# Side-chain substitutions in a nanobody designed against an anti-sigma factor antagonist

The target was an anti-sigma factor antagonist from Clostridiaceae, possibly a single domain of it: MIIETYIQEHIKIVKISGEVNFENYREFGEGLMRSIKGSHNILLDLEGLTYLNSMGLSCIVKAYAFVKKDKRDFKLCALKEPIKKLFTITKLDKMIALYETLEDARSAYKK

The starting binder was a nanobody of 120 residues: QVQLQESGGGLVQAGGSLRLSCAASGSFSSFFGIGWYRQAPGKEREQVAGIYAEVLTKYADSVKGRFTISRDNDTVYLQMNSLKPEDTAVYYCAALPDRFTALDLGLRYWGQGTQVTVSS

The two are predicted to dock like this:
């Protein structure tokens, strides 16, 4: 899996591609935590994420908790249906803002 | 096989407090999430509180500020303060396993429930 970051309109976009599984979830968690440091609001772009297990989901939840404790916003976008289901069945979709597209999420940040 | 056992229910007057406990036959460290649900007569079961990834807590709006979920190794607690008659329900502990995929979504382990009755 690959983590790429860039800043656009004062938002740090963290793009995740590939699979997060039992073999790499620790590396993913460490990379994600490094990516969210700083003062920017965070947008996770999950368009390229094709598989996520419970350990990977835990990494995302820990990142969310850190950013929220730091009084910054944390949003997700472009979830594939199997991954979106992980959030709905756990009811995490009621706590963490999910958007269909990158542009929808960016529009939400402009308010 | 995971077994969950609730305790701490009972009869209490409005404004009172109760502390529910949930013990697992194994360690809670093997679960992604642990939560409390409740079901009043004639109503659907609803989530009251949950703790996910050991760090993220969630509460129903109806209990925010009054209820607190916490965890101590192999036991999860629900501290319920300022109880109201509408909190009367059977309270269930539930655990979401850490080994789930899209195919295993929806799997939960449930306790048998403990009755909480709040008199006016």
């Amino acid at each position: 899996m690959i983590i790429e970051t860039y800043i656009q309109e004062h938002i740090k976009i963290v793009k995740i591609s590939g699979e997060v599984n039992f073999e790499n979830y620790r590396e993913f968690g460490e990379g994600l935590m490094r990516s969210i440091k700083g003062s920017h609001n965070i947008l996770l772009d999950l368009e390229g994420l094709t598989y996520l297990n419970s350990m990977g989901l835990s990494c995302i939840v820990k990142a969310y908790a850190f950013v929220k404790k730091d009084k910054r916003d944390f949003k997700l976008c472009a979830l594939k249906e199997p991954i979106k289901k992980l959030f709905t069945i756990t009811k995490l979709d009621k706590m963490i803002a999910l958007y269909e597209t990158l542009e929808d999420a960016r529009s939400a940040y402009k308010k | 096989q995971v077994q969950l056992q609730e305790s701490g229910g009972g009869l209490v007057q409005a404004g009172g407090s109760l502390r529910l406990s949930c013990a697992a036959s194994g360690s809670f460290s093997s679960f992604f999430g642990i939560g409390w649900y409740r079901q009043a007569p004639g109503k659907e079961r609803e989530q009251v509180a949950g703790i996910y990834a050991e760090v993220l807590t969630k509460y129903a709006d109806s209990v925010k500020g009054r209820f607190t979920i916490s965890r101590d190794n192999d036991t999860v607690y629900l501290q319920m303060n300022s109880l109201k008659p509408e909190d009367t329900a059977v309270y269930y502990c539930a655990a979401l396993p850490d080994r789930f995929t899209a195919l295993d979504l929806g799997l939960r382990y449930w306790g048998q429930g403990t009755q909480v009755t709040v008199s006016s």

The site was mostly helical, taking in the target's S54 to A65 and K85 to M95, along with its loop residue F22. The nanobody met it with F32 from CDR1, A53, V55, L56 and K58 from CDR2, and several CDR3 residues. Numbering is sequential along each chain and follows no antibody scheme.

All structures and effects described here came from a prediction model, and real binding may differ. Each variant was made from, and compared with, the best design so far, called the incumbent.

## 1. T101V

T101V, in CDR3, lowered predicted affinity, and the starting design was retained. The threonine had only grazed the target's Y51 and L86, yet with valine the model could not place the binder reliably. The two side chains are similar in shape, so the lost hydroxyl may have mattered.

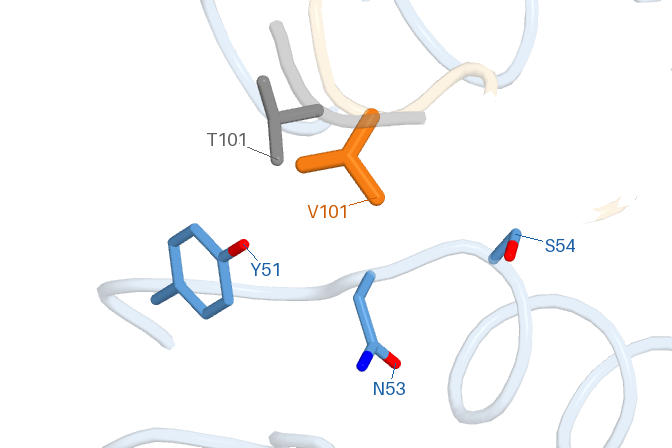
T101V is shown with the old side chain in gray, the new one in orange, and target residues Y51, N53 and S54 in blue. The close-ups each come from a single predicted structure, whose polar contacts are dashed; the text follows the consensus of the predictions, so the two can differ.

## 2. D98L

D98L came out ahead in the prediction and became the incumbent. This CDR3 position kept its backbone hydrogen bond to the target's S54, while leucine added packing against the target's M55. A hydrocarbon side chain probably suited that methionine better than a carboxylate did.

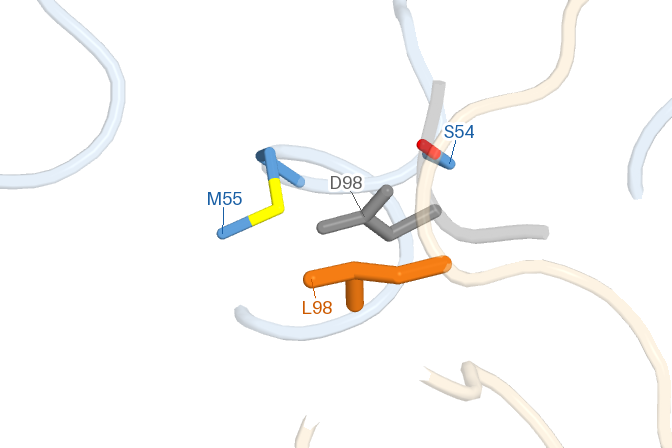
D98L is shown with target residues S54 and M55.

## 3. L98W + F100I

By the model, L98W + F100I was far less likely to bind, and it was discarded. In the incumbent, both backbones hydrogen-bonded to the target's S54, with L98 lying against its M55 and F100 against its S54, L86 and T90. The variant had no dependable pose, and neither substitution could be blamed individually.

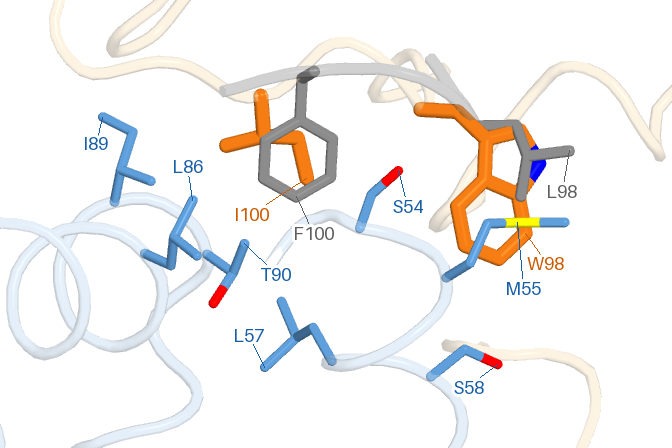
L98W + F100I is shown with target residues S54, M55, L57, S58, L86, I89 and T90.

## 4. L56V

L56V left predicted affinity about the same, so leucine stayed. Valine preserved this CDR2 position's contacts with the target's V61, Y64 and M95 and added A65. Elsewhere, the binder's F100 gained a hydrogen bond between its backbone and that of target S54, while its L105 lost target I89. A smaller aliphatic residue seemed adequate here.

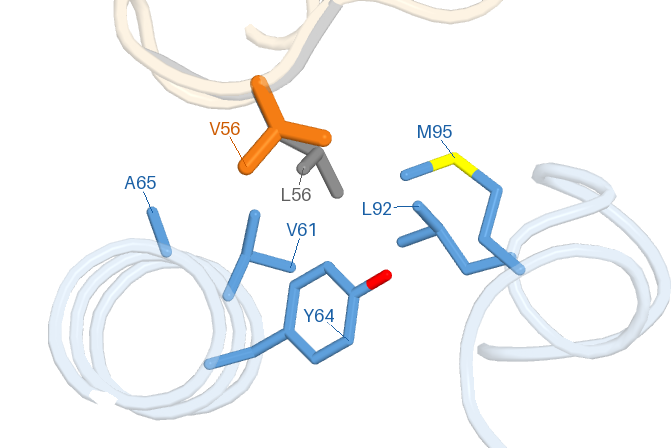
L56V is shown with target residues V61, Y64, A65, L92 and M95.

## 5. A53V

Predicted affinity was much higher with A53V, which was carried forward. Alanine in this CDR2 position had rested on the target's S58 and V61, and valine also reached K62, plausibly filling spare room along the helix. In CDR3, R99 gained contact with target M55, and F100 formed the backbone-to-backbone bond with target S54.

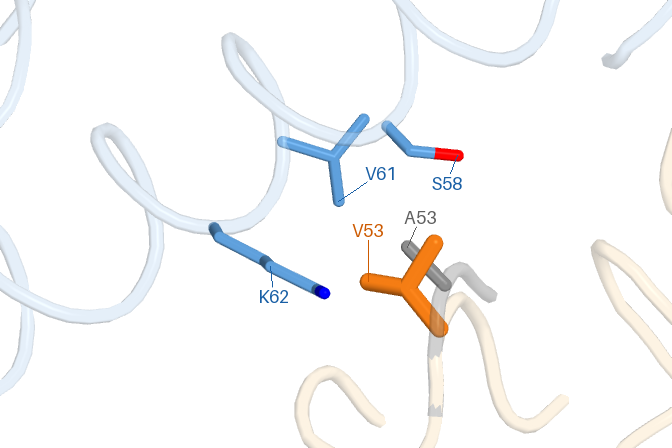
A53V is shown with target residues S58, V61 and K62.

## 6. L105V

L105V came out behind in the prediction and was dropped. By this stage the CDR3 leucine had no consistent target contact, and valine merely brushed target I89. The binder lost the R99 contact and F100 bond just gained, suggesting an indirect effect on the loop.

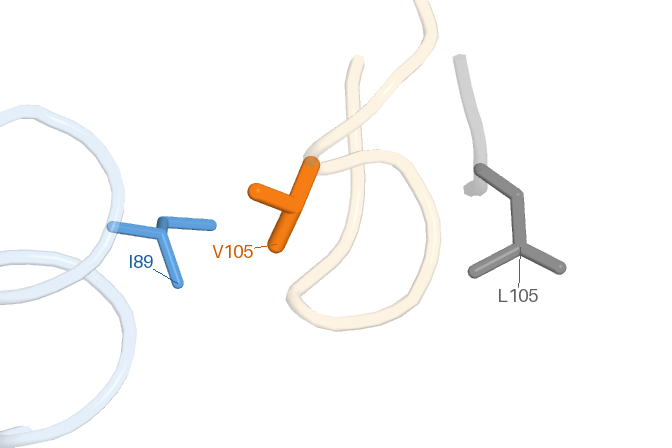
L105V is shown with target residue I89, the old binder laid onto the new pose.

## 7. K58S

The model rated K58S less likely to bind, and it was not kept. Both side chains touched the target's M95, but with serine in CDR2 the binder's L96 left target T90, and the same R99 and F100 interactions disappeared. Lysine's long aliphatic stem may have helped seat the binder.

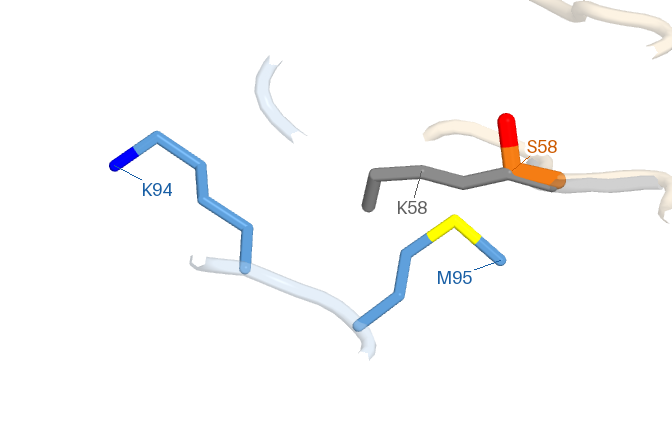
K58S is shown with target residues K94 and M95.

## 8. F32V

With F32V, predicted affinity fell steeply, and the incumbent stood. The CDR1 phenylalanine had bridged the two stretches of the site, contacting the target's L57, S58, T90 and L92. Valine gave no reliable binding arrangement, probably because it was too small to span them.

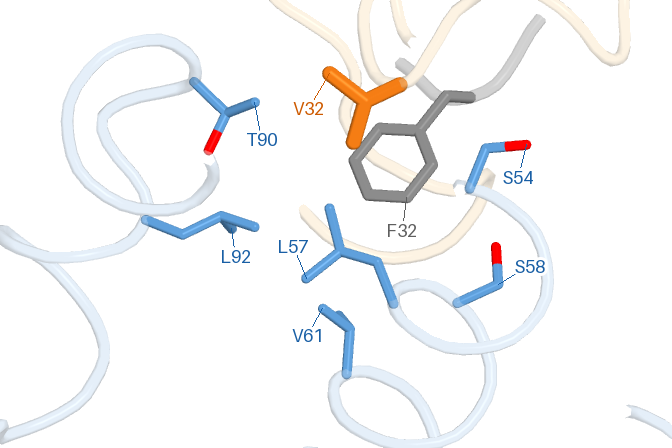
F32V is shown with target residues S54, L57, S58, V61, T90 and L92.

## 9. L56F

L56F finished far behind in the prediction and was rejected. Phenylalanine touched the target's V61, Y64, A65 and M95, just as the tolerated valine had, so the contacts did not explain the result. A rigid ring may have fitted poorly where smaller aliphatic groups sat comfortably.

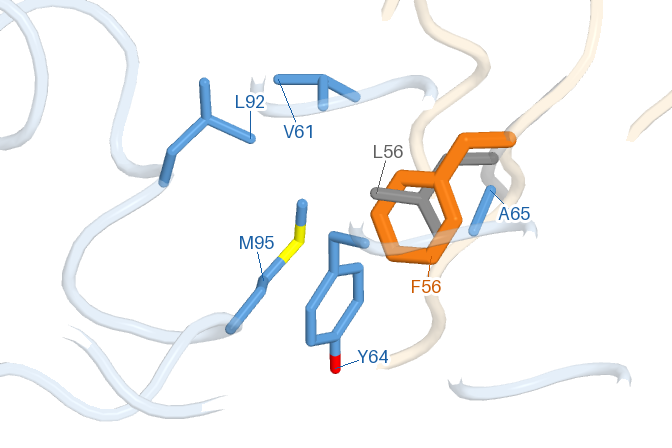
L56F is shown with target residues V61, Y64, A65, L92 and M95.

## 10. T101M

T101M was much less likely to bind, by the model, and threonine remained. It had lightly touched the target's F22, Y51, N53, L86 and I89, whereas methionine skimmed only I89. The binder's Y52, L96 and R99 also lost target L92, T90 and M55, respectively. Together with T101V, this suggested a preference for a small polar residue.

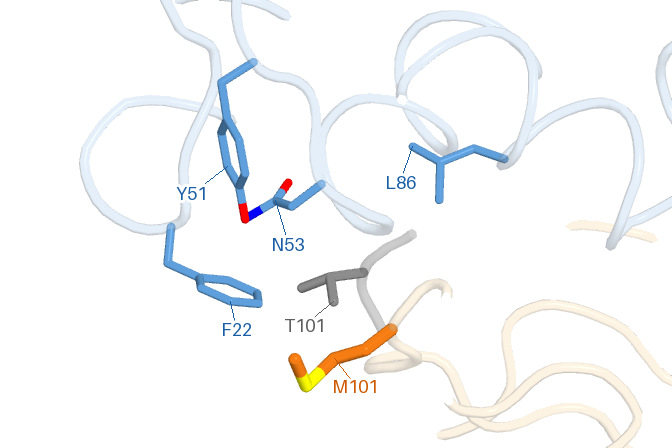
T101M is shown with target residues F22, Y51, N53 and L86.

## 11. G33L

G33L raised predicted affinity and was adopted. Glycine had made no regular target contact, and leucine only just reached target T90. However, the binder's F32 gained target V61 and its Y52 gained T90, although L96 and A102 lost packing and F100 lost its backbone-to-backbone bond. The added CDR1 bulk may have acted by positioning the aromatic residues nearby.

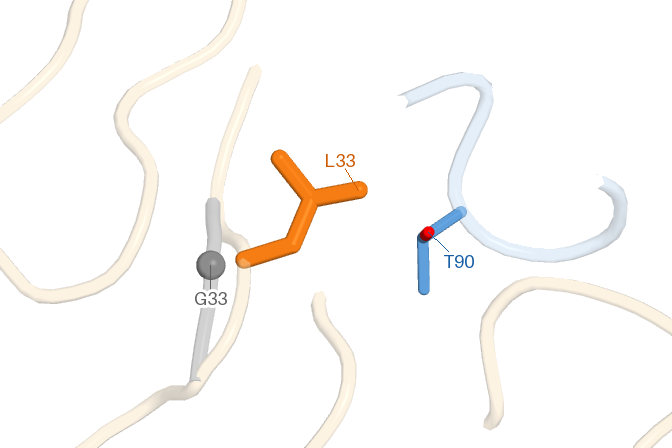
G33L is shown with target residue T90.

## 12. L96F

Predicted affinity was far lower for L96F, which was set aside. A marginal CDR3 contact shifted from target T90 to I89. The binder's F100 regained its bond and L105 settled against target K85 and I89, while A102 left K85. These mixed changes did not account for so large a decline.

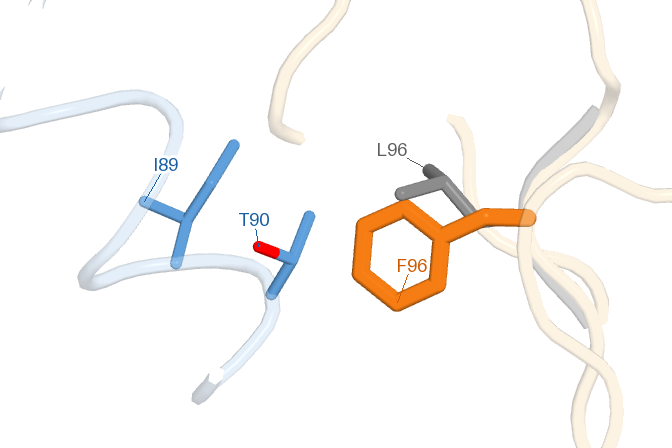
L96F is shown with target residues I89 and T90.

## 13. L105V

Repeated on the incumbent that now carried G33L, L105V came out about level in the prediction and was not adopted. Neither side chain held a lasting target contact, and no contacts shifted elsewhere. Its earlier cost therefore seemed to depend on the surrounding design.

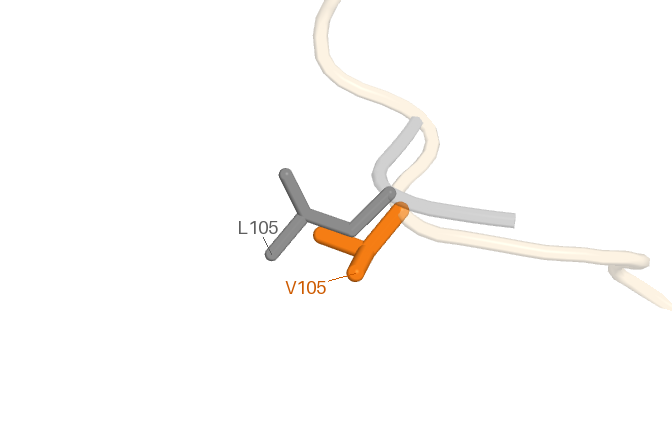
L105V is shown with no target residue close enough to be drawn.

## 14. Y52A

Y52A made binding less likely in the model, so tyrosine was kept. This CDR2 residue had hydrogen-bonded to the backbone of target T90 and lain against T90, L92 and M95. Alanine, lacking both ring and hydroxyl, made only glancing contact with target V61, which the binder's F32 no longer reached.

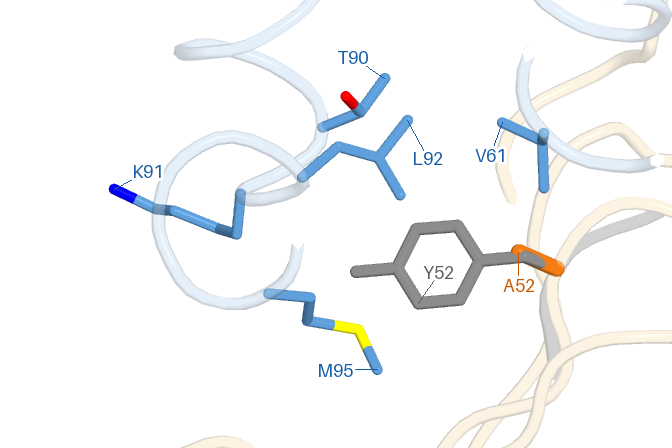
Y52A is shown with target residues V61, T90, K91, L92 and M95.

## 15. F28L + K58M

F28L + K58M came out ahead in the prediction, and both substitutions were carried forward. Position 28, in CDR1, had no persistent target contact before or after. Methionine kept lysine's contact with target M95, and the binder's L56 gained target A65. A long, uncharged chain might suit a spot near the target's K91 and K94, but neither substitution was tested alone.

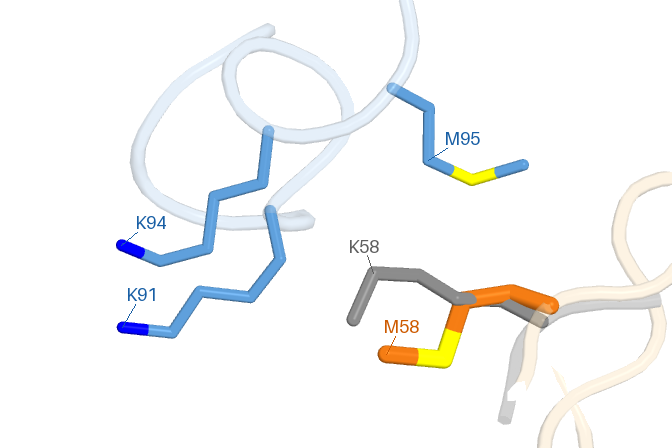
K58M is shown with target residues K91, K94 and M95.

## 16. F32N

The model judged F32N far less likely to bind, and it was abandoned. Phenylalanine had covered the target's L57, S58, V61, T90 and L92, whereas asparagine left the pose uncertain. Alongside F32V, this implied that the largely nonpolar patch needed a large hydrophobic partner.

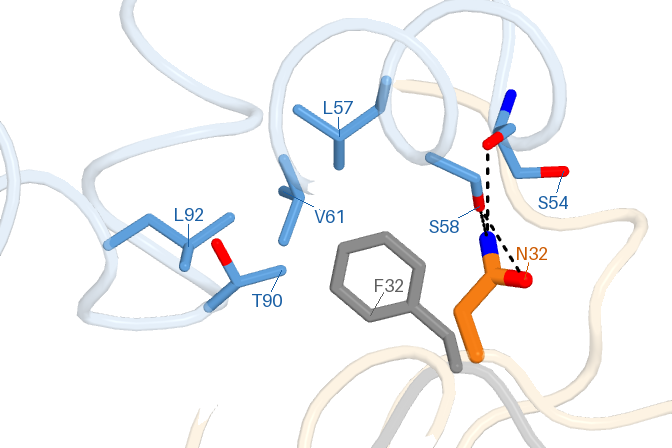
F32N is shown with target residues S54, L57, S58, V61, T90 and L92.

## 17. V55F

Predicted affinity was lower with V55F, leaving the incumbent unchanged. Both side chains lay on the target's K62 and A65, but the binder's adjacent L56 lost target V61 and A65. The ring may have lifted this part of CDR2 off the helix.

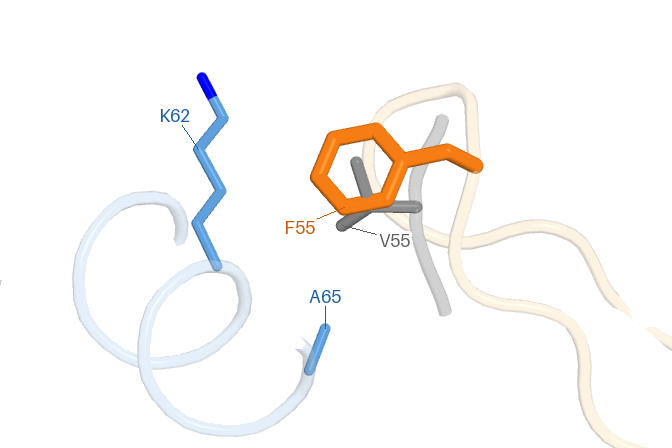
V55F is shown with target residues K62 and A65.

## The final design and what the target favored

The best design combined F28L, G33L, A53V, K58M and D98L. It had a confidently modelled interface and came out far ahead of the starting nanobody in the prediction.

Its sequence was: QVQLQESGGGLVQAGGSLRLSCAASGSLSSFFLIGWYRQAPGKEREQVAGIYVEVLTMYADSVKGRFTISRDNDTVYLQMNSLKPEDTAVYYCAALPLRFTALDLGLRYWGQGTQVTVSS

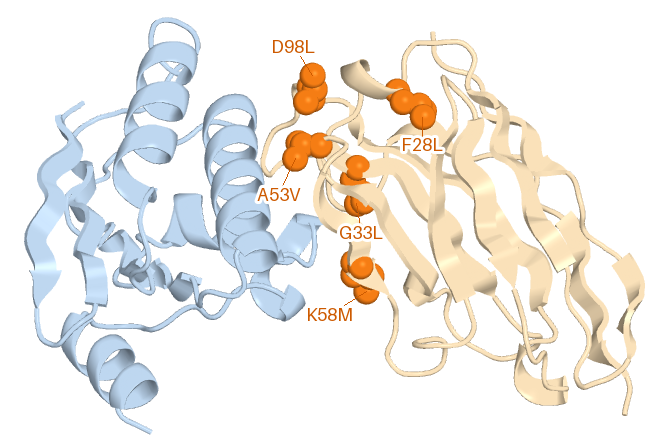
The whole final complex is shown with the target in pale blue, the binder in pale orange, and side chains that differ from the start as orange spheres.

The predictions favored an aromatic core, with the binder's F32 spanning target L57, V61, T90 and L92, and its Y52 bonding to the T90 backbone. Leucine at binder position 33 appeared to support this pair. Along the target's S58 to A65 helix, they favored modest aliphatic residues: valine at binder positions 53 and 55, and leucine or valine at 56. Binder position 58 seemed to need a long side chain against target M95.

In CDR3, the model preferred leucine to aspartate at 98 and threonine at 101. The backbones of L98 and F100 bonded to target S54, while the F100 ring covered target L86, I89 and T90.

The predictions argued against shrinking binder residues 32 or 52, replacing T101 with valine or methionine, combining L98W with F100I, or placing phenylalanine at 55, 56 or 96. Added hydrophobic bulk was favored only where there appeared to be room for it.